Shaping a minibinder against a LAGLIDADG protein from Nocardiopsis kunsanensis

The chemical problem at this site was to cover a patch of aromatic and aliphatic side chains while accommodating the charges around it, acidic along one helix and basic in the neighbouring loops. The target was a homing endonuclease LAGLIDADG domain-containing protein from Nocardiopsis kunsanensis, possibly just one domain of it, and the binder was a helical protein of 94 residues. All structures and binding effects described here were computed, not measured.

Target sequence: MPPLRTGSQTSCPADTYSYLLGLYLGDGCISQVGDPQKKVWRLRIACDDKWPGLIEECADAIAAIRPDHKVGRAQALGCTMVHGSWKHWPCVFPQHAPGKKHERRIVLESWQQEIVDEHPRRFVRGLMHSDGSRGLNRIRRRDGQGFYEYPRYLFANTSRDIVGLMTTTLDQLENPWKSHAKRQPDVLSQSAISISRKAAVARMDTFVGPEY

Starting binder: MSEDDLTRESYKDAQQLADQARELLRQHLVIAIRSHNPRLRADILAAVDRLDDEFDAADTMREQFAVIKRIFRRLVEFERRYEEDEARRARRAR

In the starting model, binder helix 1 laid L29, V30 and I33 across a target surface that included Y17, W86, V92 and W111, while its R26 and R34 paired with target glutamates. Helix 2 set L45 and V48 against the target's W86 and H88, respectively, and presented a row of aspartates to target R66 and K87. A script chose the substitutions, each time working from the best design so far, here called the parent sequence.

Design 1. V30A shortened a helix 1 valine that rested on target W111. The variant was predicted to bind less tightly than the parent sequence. Alanine still reached the tryptophan, but binder L29 lost its packing with target V92, and binder I33 its packing with target A14. The valine probably helped seat its neighbours.

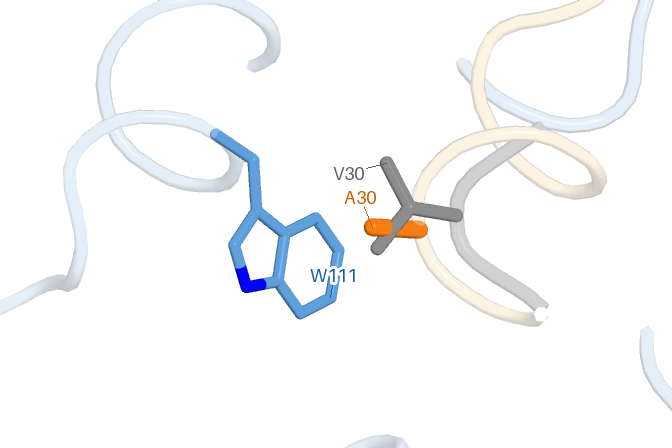
V30A beside target W111, with the old side chain in gray, the new one in orange and the target in blue. Only one of the repeated predictions is pictured each time, with dashes for its possible hydrogen bonds; the discussion ignores those that don't recur across predictions.

Design 2. D53G removed a helix 2 carboxylate that paired with target K87. For predicted binding, the substitution was neutral, and it was not kept. Glycine made no lasting contact, and the salt bridge from binder D49 to target R66 also disappeared. These ion pairs apparently contributed little, as often happens where water competes for the charges.

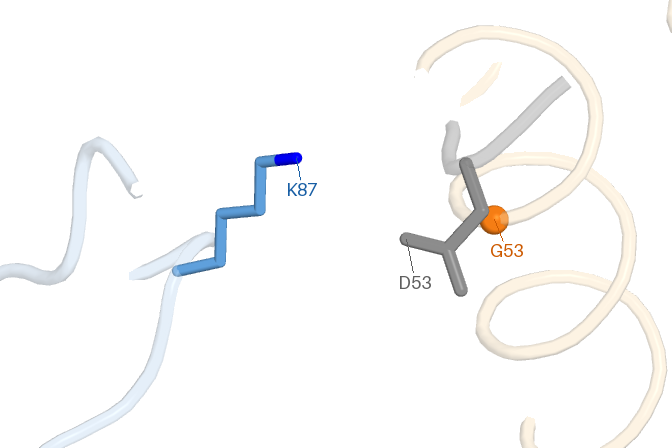
D53G and target K87.

Design 3. S35N/D49A changed a loop serine that grazed target C12 and P13, and the helix 2 aspartate paired with target R66. The design likely lost to the parent sequence on binding, by a wide computed margin. It could not be placed reliably on the target, so there were no contacts to interpret, and either substitution could have been responsible.

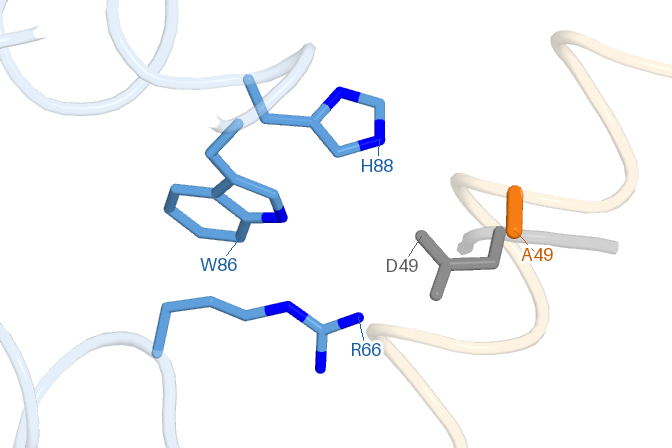
D49A laid onto the earlier design's pose, with target R66, W86 and H88.

Design 4. H36M replaced a loop histidine that lay against target C12. It was binding-neutral in the prediction, and the parent sequence stayed. Methionine only brushed target S11, which suggested that the histidine's packing had been worth little.

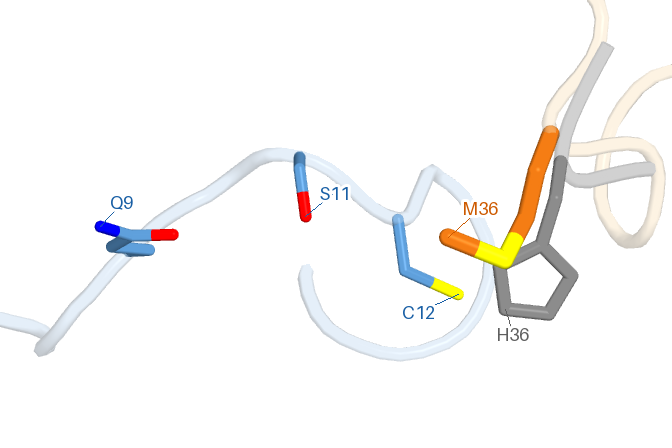
H36M with target Q9, S11 and C12.

Design 5. R26Q replaced a helix 1 arginine that touched target C91 and formed a salt bridge with target E109. The modelled complex was tighter, and this design became the parent sequence. Glutamine kept the packing and added a hydrogen bond to the backbone of target C91, although binder L29 lost touch with target V92. A shorter side chain engaging a well-defined backbone group may have been worth more than a flexible ion pair.

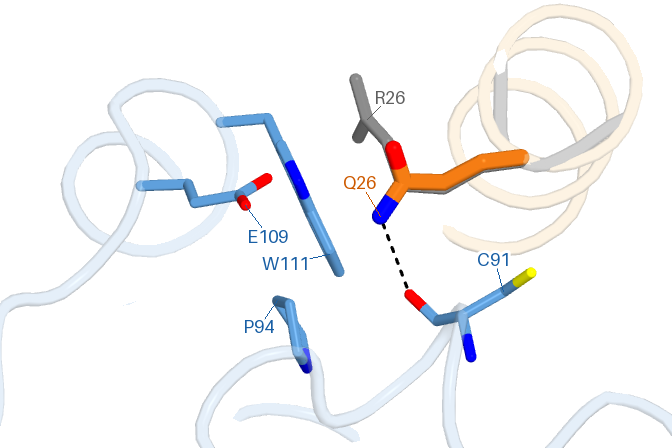
R26Q among target C91, P94, E109 and W111.

Design 6. V48Y put an aromatic ring on helix 2, where valine had met target H88. For binding, it was predicted to be strongly detrimental. Tyrosine still contacted the histidine, but target W86 now lay against binder L45 and no longer against L29. The extra bulk probably changed how the two helices sat on the surface.

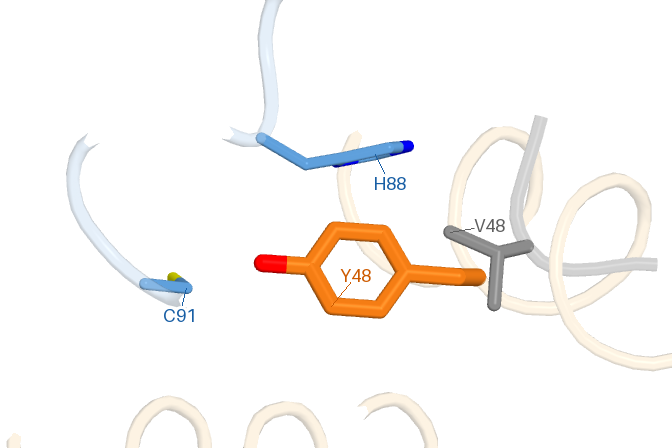
V48Y with target H88 and C91.

Design 7. D52S exchanged a helix 2 aspartate that paired with target K87 and leaned on target H88. It likely won on binding in the calculation and was carried forward alongside R26Q. Serine both packed against and hydrogen-bonded to target K87. Binder L45 gained contact with target W86, and binder D49 moved its hydrogen bond from target H88 to W86. A small, neutral polar residue seemed to let this helix settle more favorably.

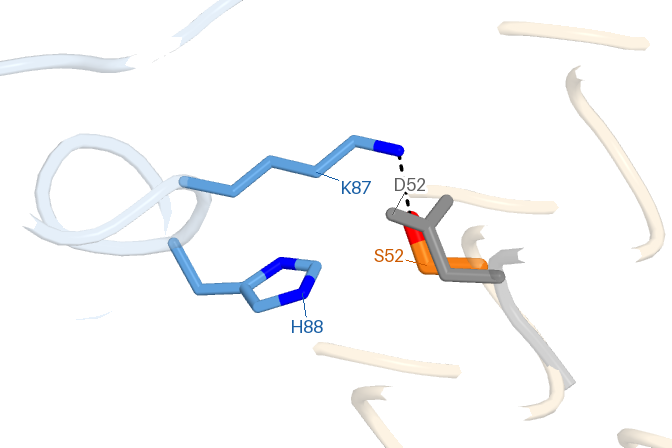
D52S with target K87 and H88.

Design 8. Q26E/L29P altered two helix 1 residues, the glutamine bonded to the target's C91 backbone and a leucine resting on target W86. The pair was a predicted loss for binding. Glutamate did not keep the hydrogen bond, and although proline touched target W86, H88 and C91, other contacts shifted: binder I33 left target W111, and binder R34 released target E118. Glutamate lacks the amide donor and proline strains helices, so either could have done the damage.

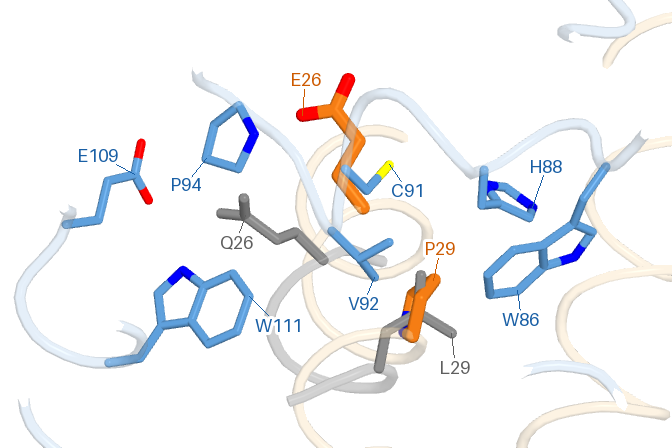
Q26E/L29P with target residues including W86, H88, C91 and W111.

Design 9. H28S changed a helix 1 histidine with no persistent target contact. The variant was expected to bind about as tightly as the parent sequence and was not retained. Serine also stayed clear of the target. Elsewhere, binder S52 gained a backbone hydrogen bond with target K87 and binder R41 lost its bond to the target's S11 backbone, with no evident net effect.

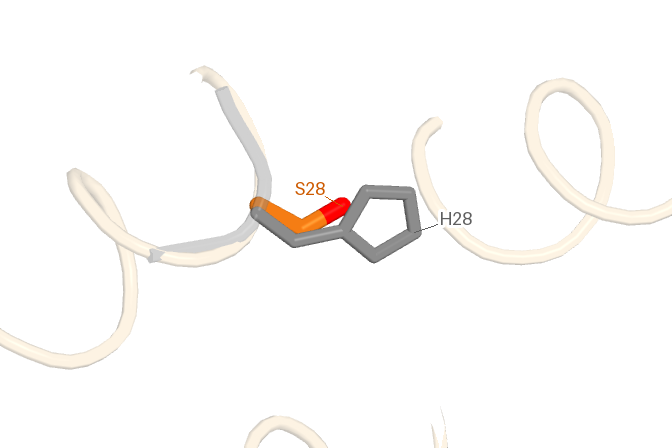
H28S, with no target residue near enough to be drawn.

Design 10. I33D replaced the helix 1 isoleucine that nestled against target A14, Y17 and W111 and shared a main-chain hydrogen bond with that alanine. The computed effect on binding was severely detrimental, and no trustworthy arrangement of the complex emerged. Presumably this hydrophobic patch could not repay the cost of stripping water from a carboxylate, and the isoleucine's packing was forfeited too.

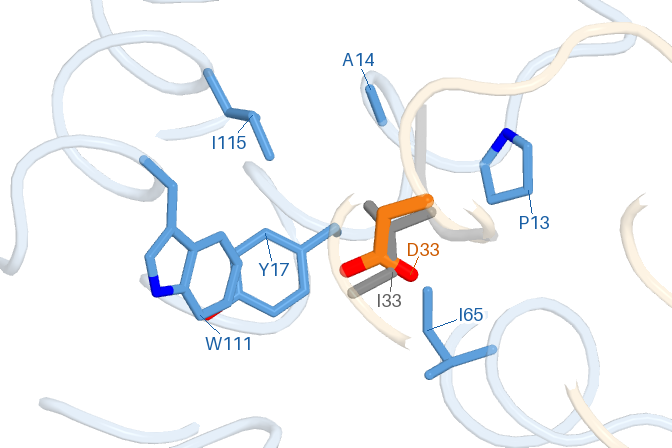
I33D laid onto the earlier design's pose, with target residues including A14, Y17 and W111.

Design 11. I33V took a single carbon from the same isoleucine, amid target A14, Y17 and W111. It likely lost on binding to the parent sequence, and the predicted gap was large. Valine preserved the main-chain bond and the contacts with target A14 and Y17 but fell short of W111, and binder R41 lost its bond to target S11. The position appeared to need reach as well as hydrophobicity.

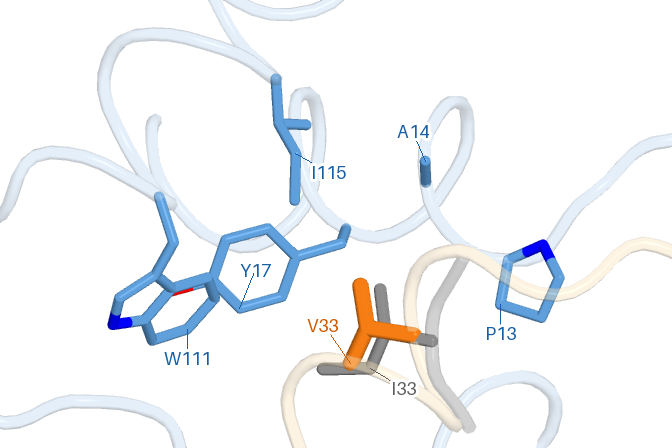
I33V with target P13, A14, Y17, W111 and I115.

Design 12. A14G/L25Y changed two residues of binder helix 1, neither in steady contact with the target. The pair was a predicted gain for binding, and both entered the parent sequence. Binder G14 remained out of contact, whereas Y25 lay against target H88. Binder S52 also gained a hydrogen bond to that histidine and a backbone one with target K87. The new aromatic contact was the more plausible cause, but neither substitution was tested alone.

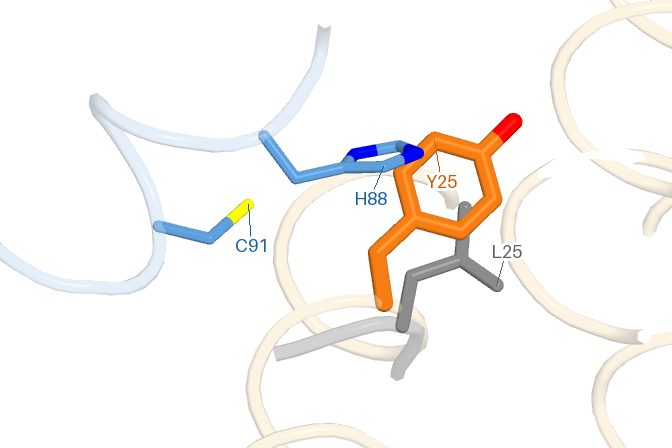
L25Y with target H88 and C91.

Design 13. R74A removed a helix 3 arginine that had no stable partner on the target. The modelled complex was about as tight as that of the parent sequence, which was kept. Alanine likewise made no contact, and a new touch between binder R34 and target I115 brought no apparent benefit.

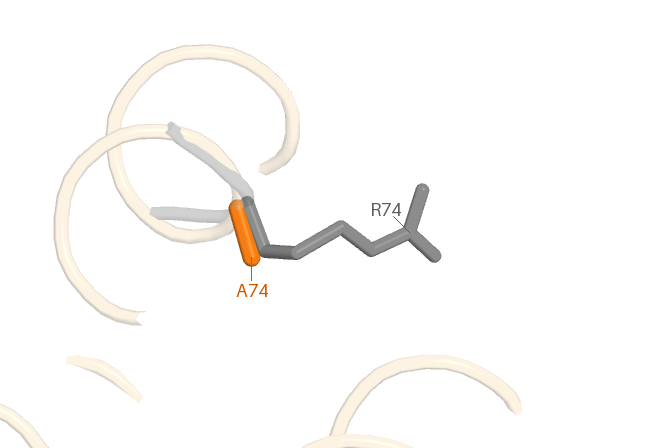
R74A, with no target residue within drawing distance.

Design 14. V30M lengthened the helix 1 side chain that sat on target W111. For predicted binding, this was detrimental. Methionine still met the tryptophan, so the contacts did not explain the result. Since alanine had also fared worse, the compact, branched shape of valine may have mattered.

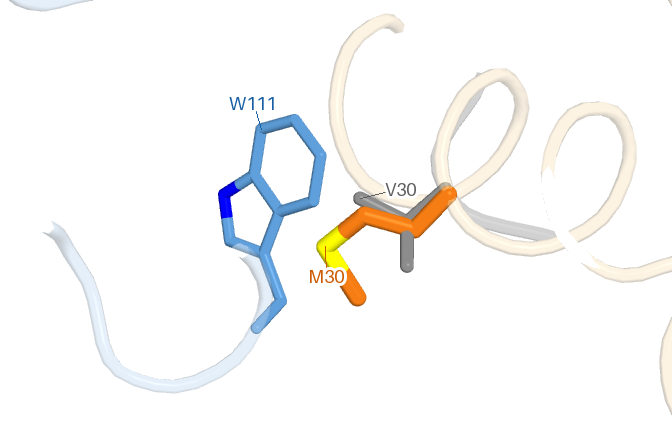
V30M beside target W111.

Design 15. R34M replaced the helix 1 arginine that formed a salt bridge with target E118. It likely tied with the parent sequence on computed binding and was not adopted. Methionine merely skimmed target C12, E114 and I115, so this ion pair also seemed dispensable.

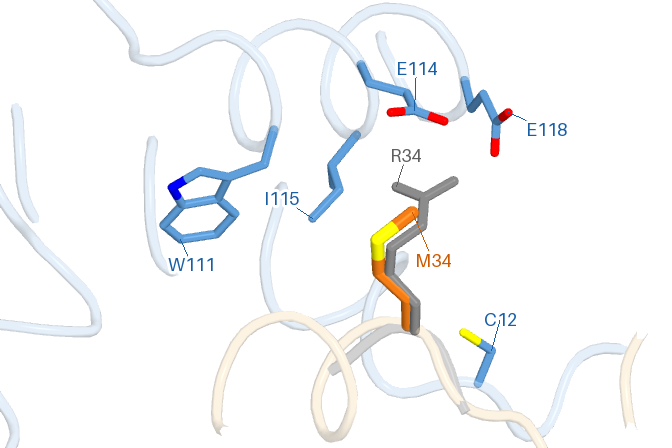
R34M with target C12, W111, E114, I115 and E118.

Design 16. Y25R/S35F exchanged the helix 1 tyrosine on target H88 and the loop serine at the fringe of target C12 and P13. Together they were a large predicted loss for binding. Neither new side chain made more than glancing contact. Binder S52 lost its hydrogen bond to target H88, binder D49 switched from target W86 to H88, and binder L45 left target R66. Removing the ring may have unsettled this network, although the phenylalanine could also have been responsible.

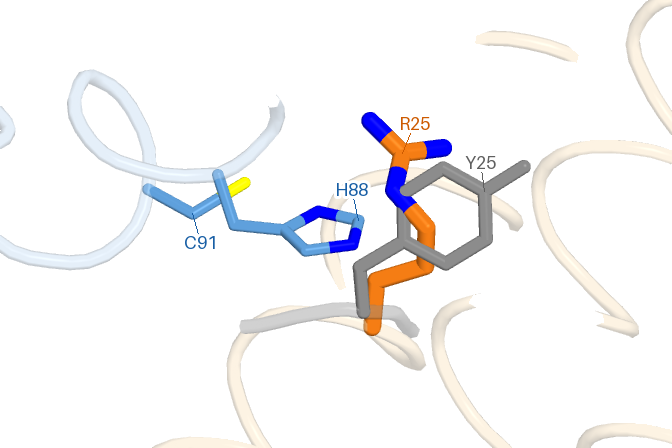
Y25R with target H88 and C91.

Design 17. H36M/S52W replaced the loop histidine touching target S11 and C12, and the helix 2 serine hydrogen-bonded to target K87 and H88. The variant was predicted to bind far less tightly than the parent sequence. Methionine touched target C12, and tryptophan lay against target K87 and H88 without the hydrogen bonds. Binder L45, D49 and D56 lost contacts with target R66, W86 and K39, respectively. Because H36M alone had been neutral, albeit in an earlier parent sequence, the bulky tryptophan was the likelier cause.

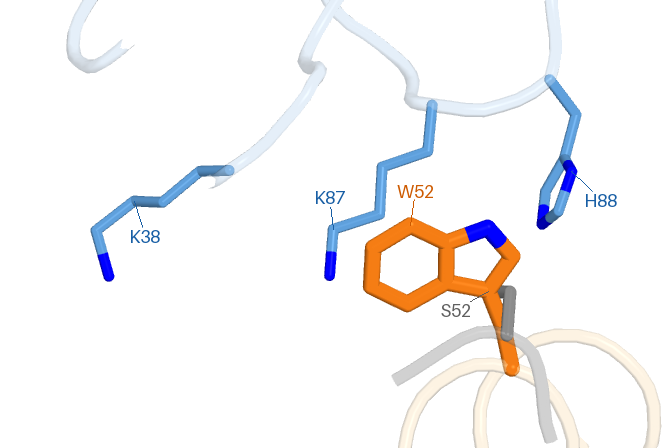
S52W with target K38, K87 and H88.

The best overall was design 12, which carried A14G/L25Y/R26Q/D52S. It was predicted to bind far better than the starting binder, and its interface was modelled with confidence.

Final binder: MSEDDLTRESYKDGQQLADQARELYQQHLVIAIRSHNPRLRADILAAVDRLSDEFDAADTMREQFAVIKRIFRRLVEFERRYEEDEARRARRAR

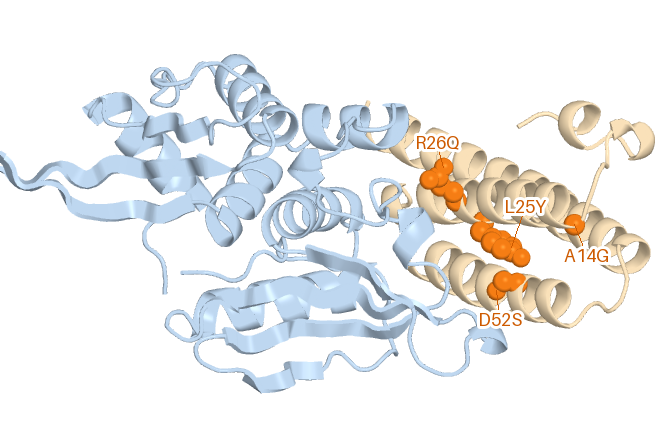
The whole final complex, with the target in pale blue, the binder in pale orange and the side chains that differ from the start as orange spheres.

On binder helix 1, the predictions favored closely fitted hydrophobic residues: isoleucine at 33, spanning target A14, Y17 and W111, and valine at 30, on the same tryptophan. They preferred glutamine to arginine at binder position 26, where the final model showed hydrogen bonds to the target's C91 backbone and to E109. Around target W86, K87 and H88, the favored arrangement combined packing from binder Y25, L29, L45 and V48 with hydrogen bonds from binder D49 and a small serine at 52. The evidence for positions 25, 29 and 49 came only from paired substitutions, and position 45 was never varied.

The predictions were largely indifferent to the salt bridges from binder R34 and D53, and to the substitutions tried at 28, 36 and 74. They argued against charge or a shorter side chain at 33, alanine or methionine at 30, and a large aromatic residue at 48 and probably at 52. Proline at 29 and replacements of binder S35 remained suspect, having appeared only in pairs that fared worse. Overall, the models favored side chains of well-matched size and well-placed neutral hydrogen bonds over added bulk or ion pairs.